Biochemist: The target is a bacteriophage protein, possibly a single domain of it, and the site lies mainly on its strands and an adjoining loop. The binder is a nanobody, numbered sequentially rather than by an antibody scheme.

Target sequence: MNVVPITGRRPEEHPKATHLPLCTVLTPELARCLEAVNSATRALRQARIPIEQTSVLDRRLFIREEDSLRLHRHFRKAIRGIRQTTYGMVTVHVVSLLDVDVAWTTPVKEQDQ

Starting nanobody: DVQLQESGGGSVQAGGSLTLSCTASGLNLARAPVGWYRQAPGKERELIATIGPNGTTNYKDSVQGRFIITRDNTGDNTKSTVTLQMNRLKPEDTAVYYCNTFDPLRRQQTWGQGTRVTVSS

Co-folded model of the target and the binder:
């Protein structure tokens, strides 16, 4: 009845349970996210584009607004899924490339307030 | 969680100046987009000044040239402060002033509680 720390209670799915420590197991999905993020990060750094923030689970890398032109220049043929969403005073721009999303923000212009 | 706190509001005579400050906990404002809004009695909240992650500023026409938004990054990422220097204040600047920031990871805005500014004629 009591929920205890996750020790010793995990292996229950199959008759011949294979038990691995929970903290050391990467799911295949998480491993693919890490690989994609790491690969895209290397490519952006080779293009001299600093990464401001990373969301591994969303496969999303945030860059500075001023680097967006460099992103477009270096990855023009690989960029897909161009979209934007406005949240109050900022517009978030997102493109898909190298199996991740790359995003940055711009200010909202007063004329479309 | 991210929380914003405004300070520096008060009462001042027309033609005077005030400096508002906005600080955050749970988010480093040094590279965040930050905006100042105000809401006068009976009116909708309006965006009046912004400073982007790269330091680019934008102002509503009604405050352009009188208000100055700046960010002071002291090297302590948890202590960055965004200020609004308000000069040549007019009675129509009377409002509650709010700072606002956008959290790109949560994709949501965060508001402060507001600071009241009263400008007497």
């Amino acid at each position: 009845m009591n929920v205890v720390p996750i020790t010793g209670r995990r292996p229950e799915e199959h008759p011949k349970a294979t038990h691995l420590p929970l903290c050391t197991v990467l799911t295949p999905e998480l491993a693919r996210c890490l690989e994609a993020v790491n690969s895209a990060t290397r490519a952006l750094r080779q293009a001299r584009i600093p990464i401001e923030q990373t969301s591994v689970l969303d496969r999303r890398l945030f860059i500075r607004e001023e680097d967006s032109l460099r992103l477009h220049r270096h990855f023009r043929k690989a960029i897909r899924g161009i979209r934007q969403t406005t949240y109050g005073m900022v517009t978030v721009h997102v493109v898909s490339l190298l199996d991740v999303d790359v995003a940055w923000t711009t200010p909202v212009k007063e004329q479309d307030q | 969680d991210v929380q914003l706190q405004e300070s520096g509001g008060g009462s001042v005579q027309a033609g005077g100046s005030l400096t508002l400050s906005c600080t955050a906990s749970g988010l480093n404002l040094a590279r965040a987009p930050v905006g100042w809004y105000r809401q006068a009695p009976g009116k909708e909240r309006e965006l009046i000044a912004t400073i982007g992650p790269n330091g680019t500023t934008n102002y509503k026409d009604s405050v352009q040239g009188r208000f100055i938004i700046t960010r002071d990054n002291t090297g302590d990422n948890t202590k960055s402060t965004v200020t609004l220097q308000m000069n040549r204040l007019k009675p129509e600047d009377t409002a509650v002033y709010y700072c606002n920031t956008f959290d790109p990871l949560r994709r949501q805005q965060t508001w402060g509680q507001g600071t009241r500014v009263t400008v007497s004629s």

How do they meet?

Structural biologist: All structures here are predicted, and effects on binding are computed from their interfaces, not measured. The nanobody's L47 and T50 rest against target M89, P33 against V90, and F102 against Y87, V90 and V92. Its P104 and L105 cover target F62, while R31 and R107 form salt bridges with target E52 and D58, respectively.

Biochemist: The first round changes Y to R at position 59, in CDR2. What happens?

Structural biologist: It ranks about the same. Both side chains only graze target E110, so the new charge finds no salt bridge. Binder L105 gains contact with target S55, but the starting sequence remains the working design.

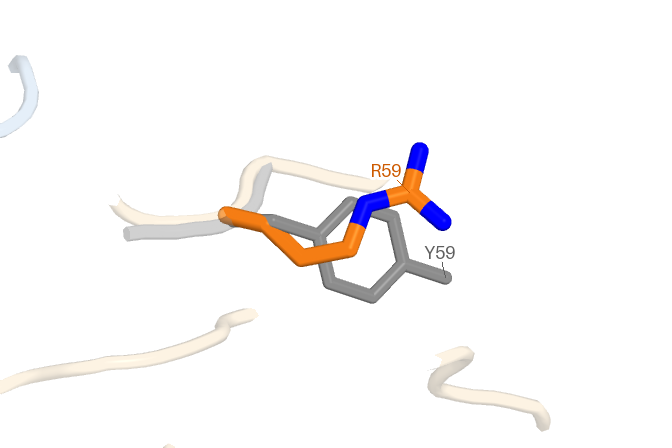
Y to R at position 59, with the old side chain gray and the new one orange; target residues, blue in close-ups, are too distant to appear here. Only one of the repeated predictions is pictured each time, with dashes for its possible hydrogen bonds; only those that persist from model to model count as bonds in the text.

Biochemist: And G to L at position 35, in CDR1?

Structural biologist: That ranks far worse. The glycine lies just within reach of target M89, and with leucine the nanobody cannot be placed reliably. There may be no room for a bulky side chain.

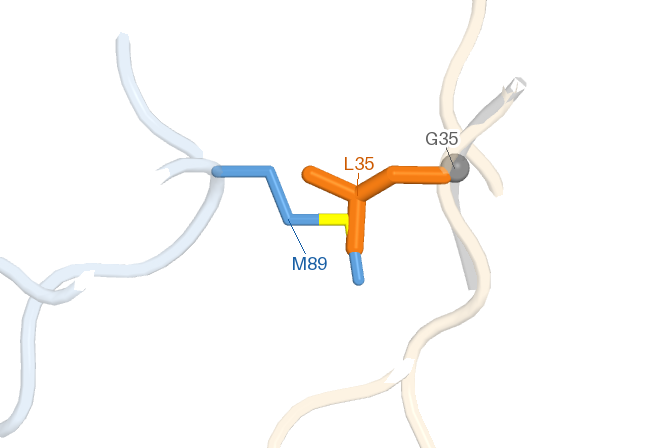
G to L at position 35, overlaid on the earlier pose beside target M89.

Biochemist: What about P to V at position 33?

Structural biologist: It is predicted to weaken binding greatly. This CDR1 proline sits against target V90, whereas the valine variant has no dependable pose. Valine is also nonpolar, so the ring's shape or backbone restraint probably matters.

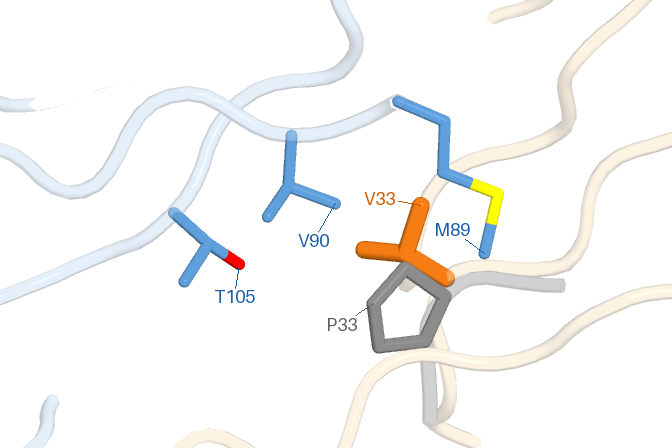
P to V at position 33, with target M89, V90 and T105.

Biochemist: How does T to L at position 50 fare?

Structural biologist: Far worse in the ranking. The CDR2 threonine nestles against target M89, and leucine leaves the binding arrangement uncertain. I suspect the larger side chain crowds the methionine.

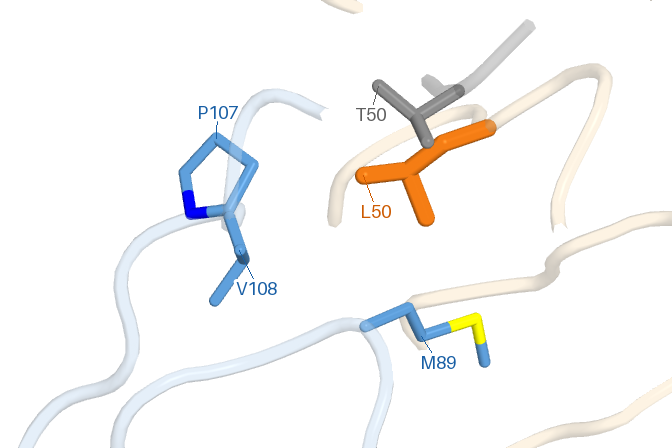
T to L at position 50, near target M89, P107 and V108.

Biochemist: And N to K at position 54, also in CDR2?

Structural biologist: The mutation is predicted to destabilize the complex severely. Asparagine hydrogen-bonds to target E66, while lysine yields no convincing pose. Its charge should suit glutamate, but its length or nearby target R64 may interfere.

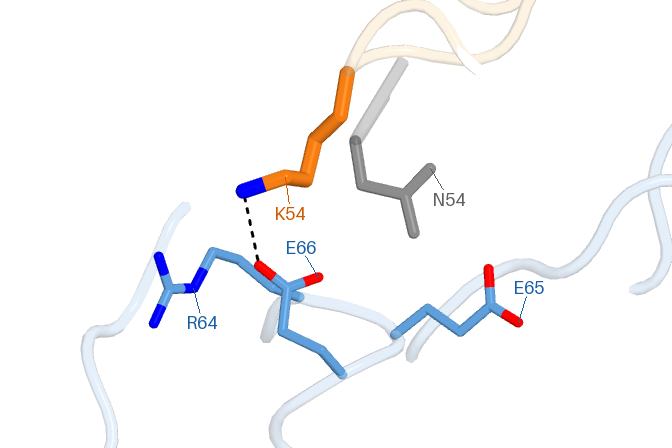
N to K at position 54, with target R64, E65 and E66.

Biochemist: What does N to D at position 58 do?

Structural biologist: It ranks worse. This CDR2 asparagine only brushes target P107, yet aspartate makes the placement unreliable. The contacts do not explain why.

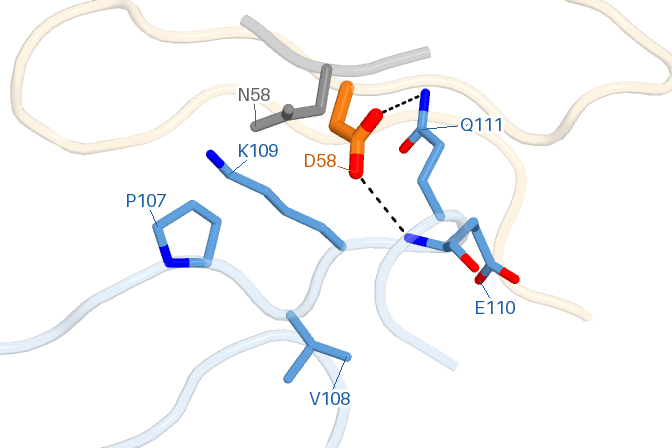
N to D at position 58, alongside target P107 through Q111.

Biochemist: And P to I at position 53?

Structural biologist: That is predicted to weaken binding. Proline scarcely reaches target T105, and no trustworthy pose emerges with isoleucine. The proline may chiefly help shape CDR2.

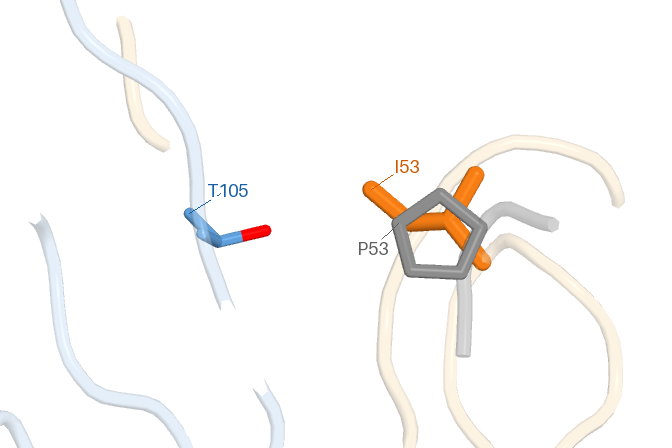
P to I at position 53, beside target T105.

Biochemist: In CDR3, what comes of P to R at position 104?

Structural biologist: It ranks far better and enters the working design. Like proline, arginine lies against target F62, but it adds a salt bridge to E52 and a hydrogen bond to Q53. Its hydrocarbon stem and charged tip seem to suit a patch where an aromatic ring adjoins polar groups.

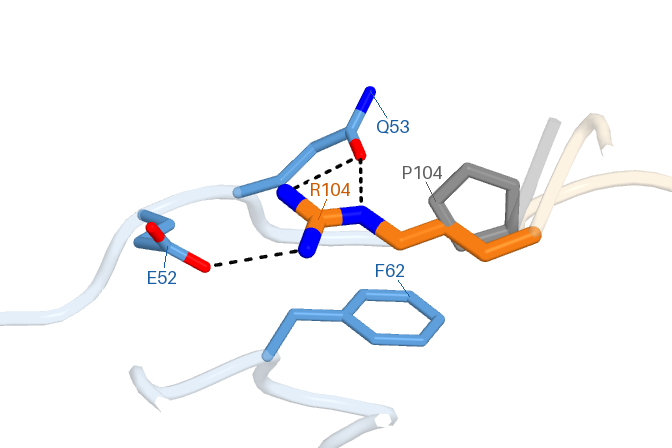
P to R at position 104, with target E52, Q53 and F62.

Biochemist: From there, R to F at position 104?

Structural biologist: This is predicted to weaken binding sharply. Phenylalanine contacts target Q53, F62 and T105, but gives up the salt bridge and hydrogen bond. Binder L105 also loses its packing against target F62, as does R107 against Y87.

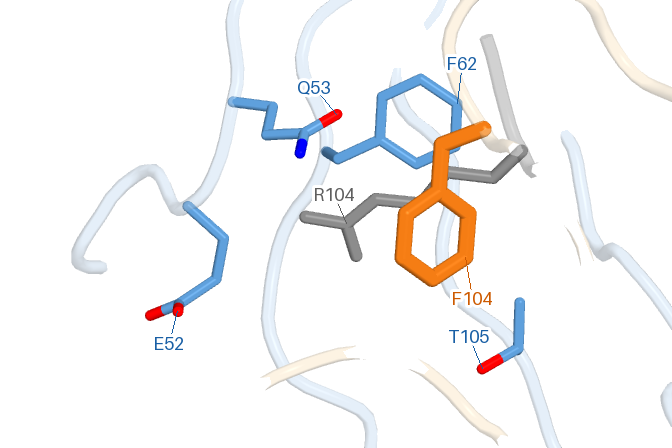
R to F at position 104, among target E52, Q53, F62 and T105.

Biochemist: What about R to Y at position 104?

Structural biologist: It ranks far worse too. Arginine's links to target E52 and Q53 give way to an uncertain pose. A hydroxyl apparently cannot stand in for the charged tip.

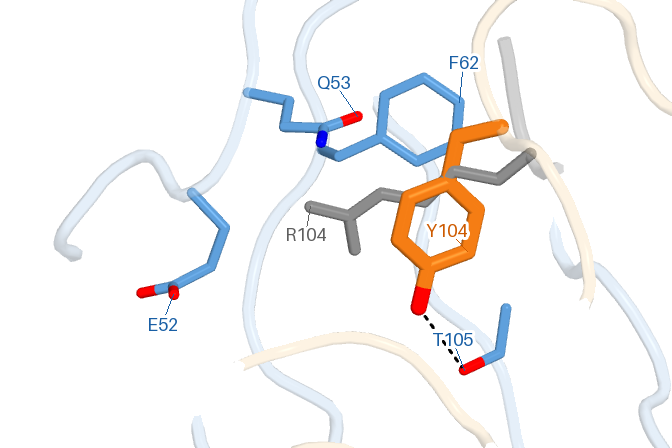
R to Y at position 104, near target E52, Q53, F62 and T105.

Biochemist: And R to L at position 104?

Structural biologist: Leucine is predicted to destabilize the complex greatly. It still meets target F62 but cannot make arginine's bonds to E52 and Q53. A hydrogen bond regained between binder N54 and target E66 does not compensate.

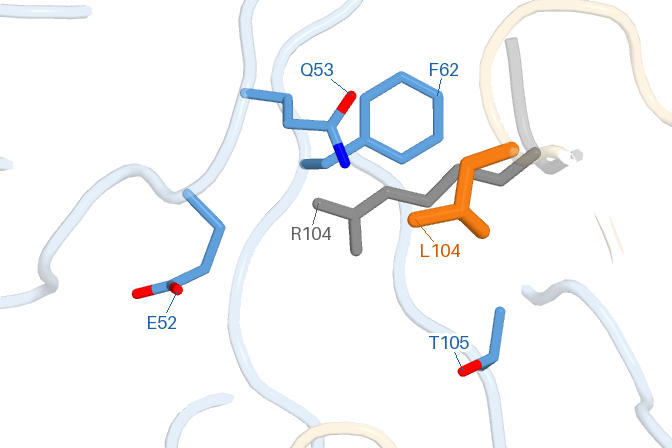
R to L at position 104, with target E52, Q53, F62 and T105.

Biochemist: How about R to M at position 104?

Structural biologist: It ranks worse, so arginine stays. Methionine leans on target F62 and T105 without the polar bonds. Its flexible chain may mimic arginine's stem, which could explain a smaller setback than with leucine or the aromatics.

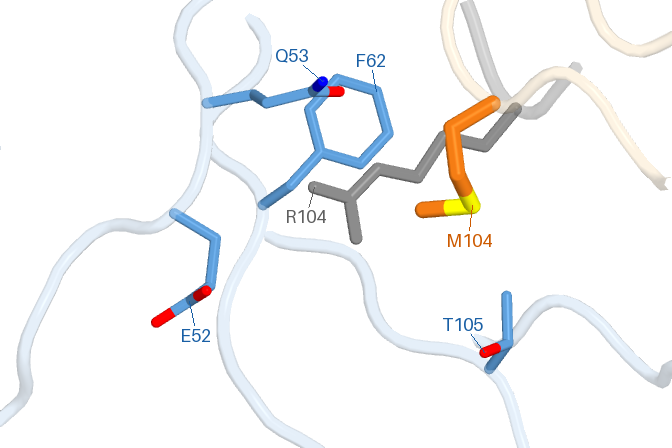
R to M at position 104, beside target E52, Q53, F62 and T105.

Biochemist: Further along CDR3, what does R to M at position 107 do?

Structural biologist: It is predicted to strengthen binding, and the working design keeps it. By this round, the arginine touches target Y87 and sits near positively charged R60, without its initial salt bridge to D58. Methionine instead packs against target R60 and F62, plausibly relieving repulsion. Binder F102 also gains target T105, although R104 loses its hydrogen bond to target Q53, and L105 its packing against Q53 and F62.

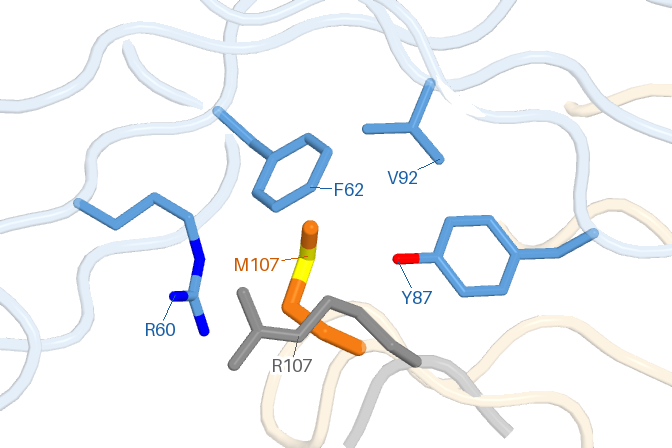
R to M at position 107, with target R60, F62, Y87 and V92.

Biochemist: Back in CDR1, V to T at position 34?

Structural biologist: The ranking is essentially unchanged, and valine stays. Either residue merely skims target M89. Elsewhere, binder R104 trades packing for a hydrogen bond with target Q53, while L105 and M107 pick up target S55 and V92, respectively, to no clear benefit.

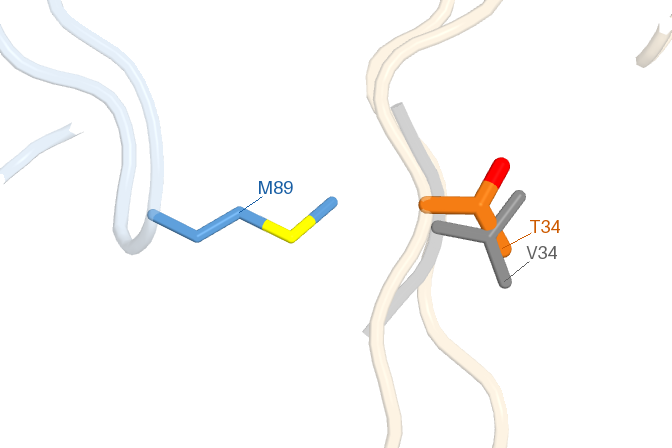
V to T at position 34, next to target M89.

Biochemist: And M to L at position 107?

Structural biologist: It ranks about level, so methionine remains. Leucine rests against the same target residues, R60 and F62, suggesting that a nonpolar chain of about this size suffices.

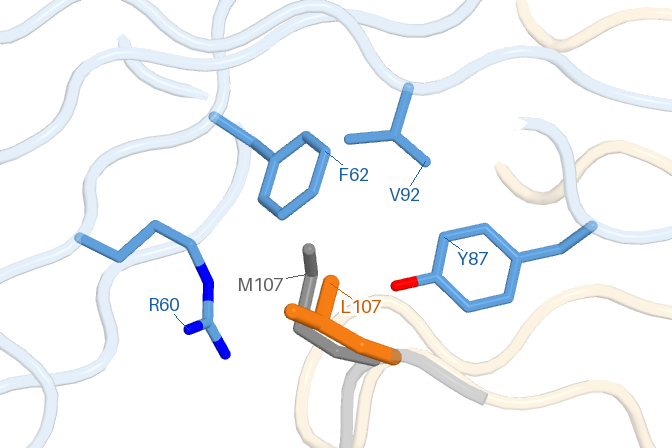
M to L at position 107, among target R60, F62, Y87 and V92.

Biochemist: With M107 in place, what about R to L at position 104?

Structural biologist: It is predicted to weaken binding. Leucine keeps contact with target Q53 and F62 but forfeits the E52 salt bridge, and binder F102 loses target T105. Arginine has no Q53 hydrogen bond to lose here, which points to the charge pair as its likely advantage.

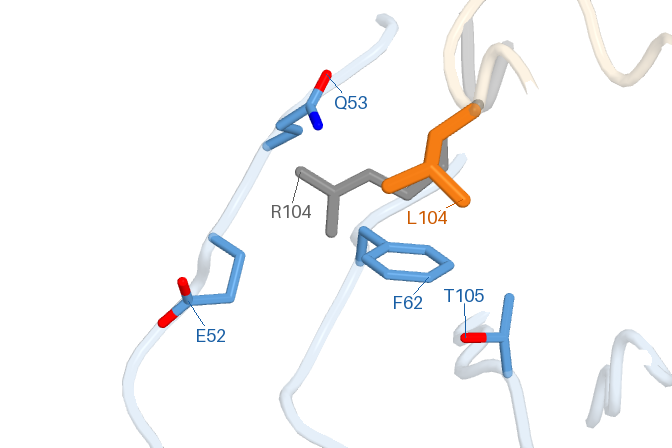
R to L at position 104 in the M107 design, with target E52, Q53, F62 and T105.

Biochemist: Which design ranks best overall?

Structural biologist: The one combining P to R at position 104 with R to M at position 107. It ranks far better than the start, and its interface is predicted with confidence.

Final nanobody: DVQLQESGGGSVQAGGSLTLSCTASGLNLARAPVGWYRQAPGKERELIATIGPNGTTNYKDSVQGRFIITRDNTGDNTKSTVTLQMNRLKPEDTAVYYCNTFDRLRMQQTWGQGTRVTVSS

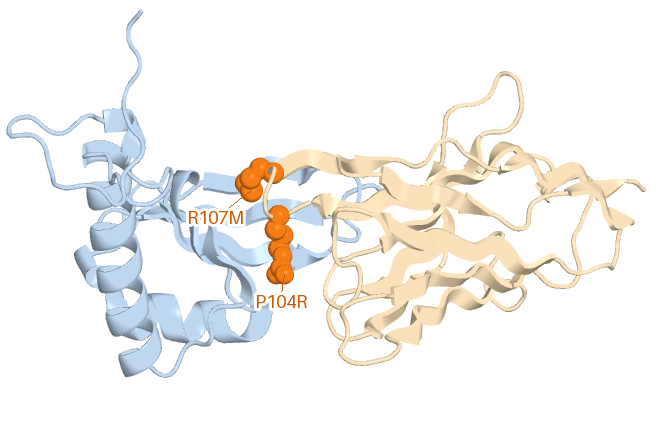
The final complex, with the target pale blue, the nanobody pale orange, and the changed side chains, R104 and M107, as orange spheres.

Biochemist: So what does this target want from a binder?

Structural biologist: The predictions favor nonpolar packing bordered by well-matched charges. In CDR3, that means arginine at 104, joining binder R31 at target E52, and methionine or leucine at 107 against target R60 and F62. Binder F102 covers target Y87, V90, V92 and T105, Q109 meets Y87, Y37 hydrogen-bonds to the M89 backbone, and the L105 backbone bonds to R60, though no mutation tests these positions.

Around target M89 and V90, the predictions favor keeping the binder's compact P33, G35 and T50, along with P53, N54 and N58 in CDR2. They disfavor extra bulk beside target M89, an uncharged residue at binder position 104, and a positive charge facing target R60.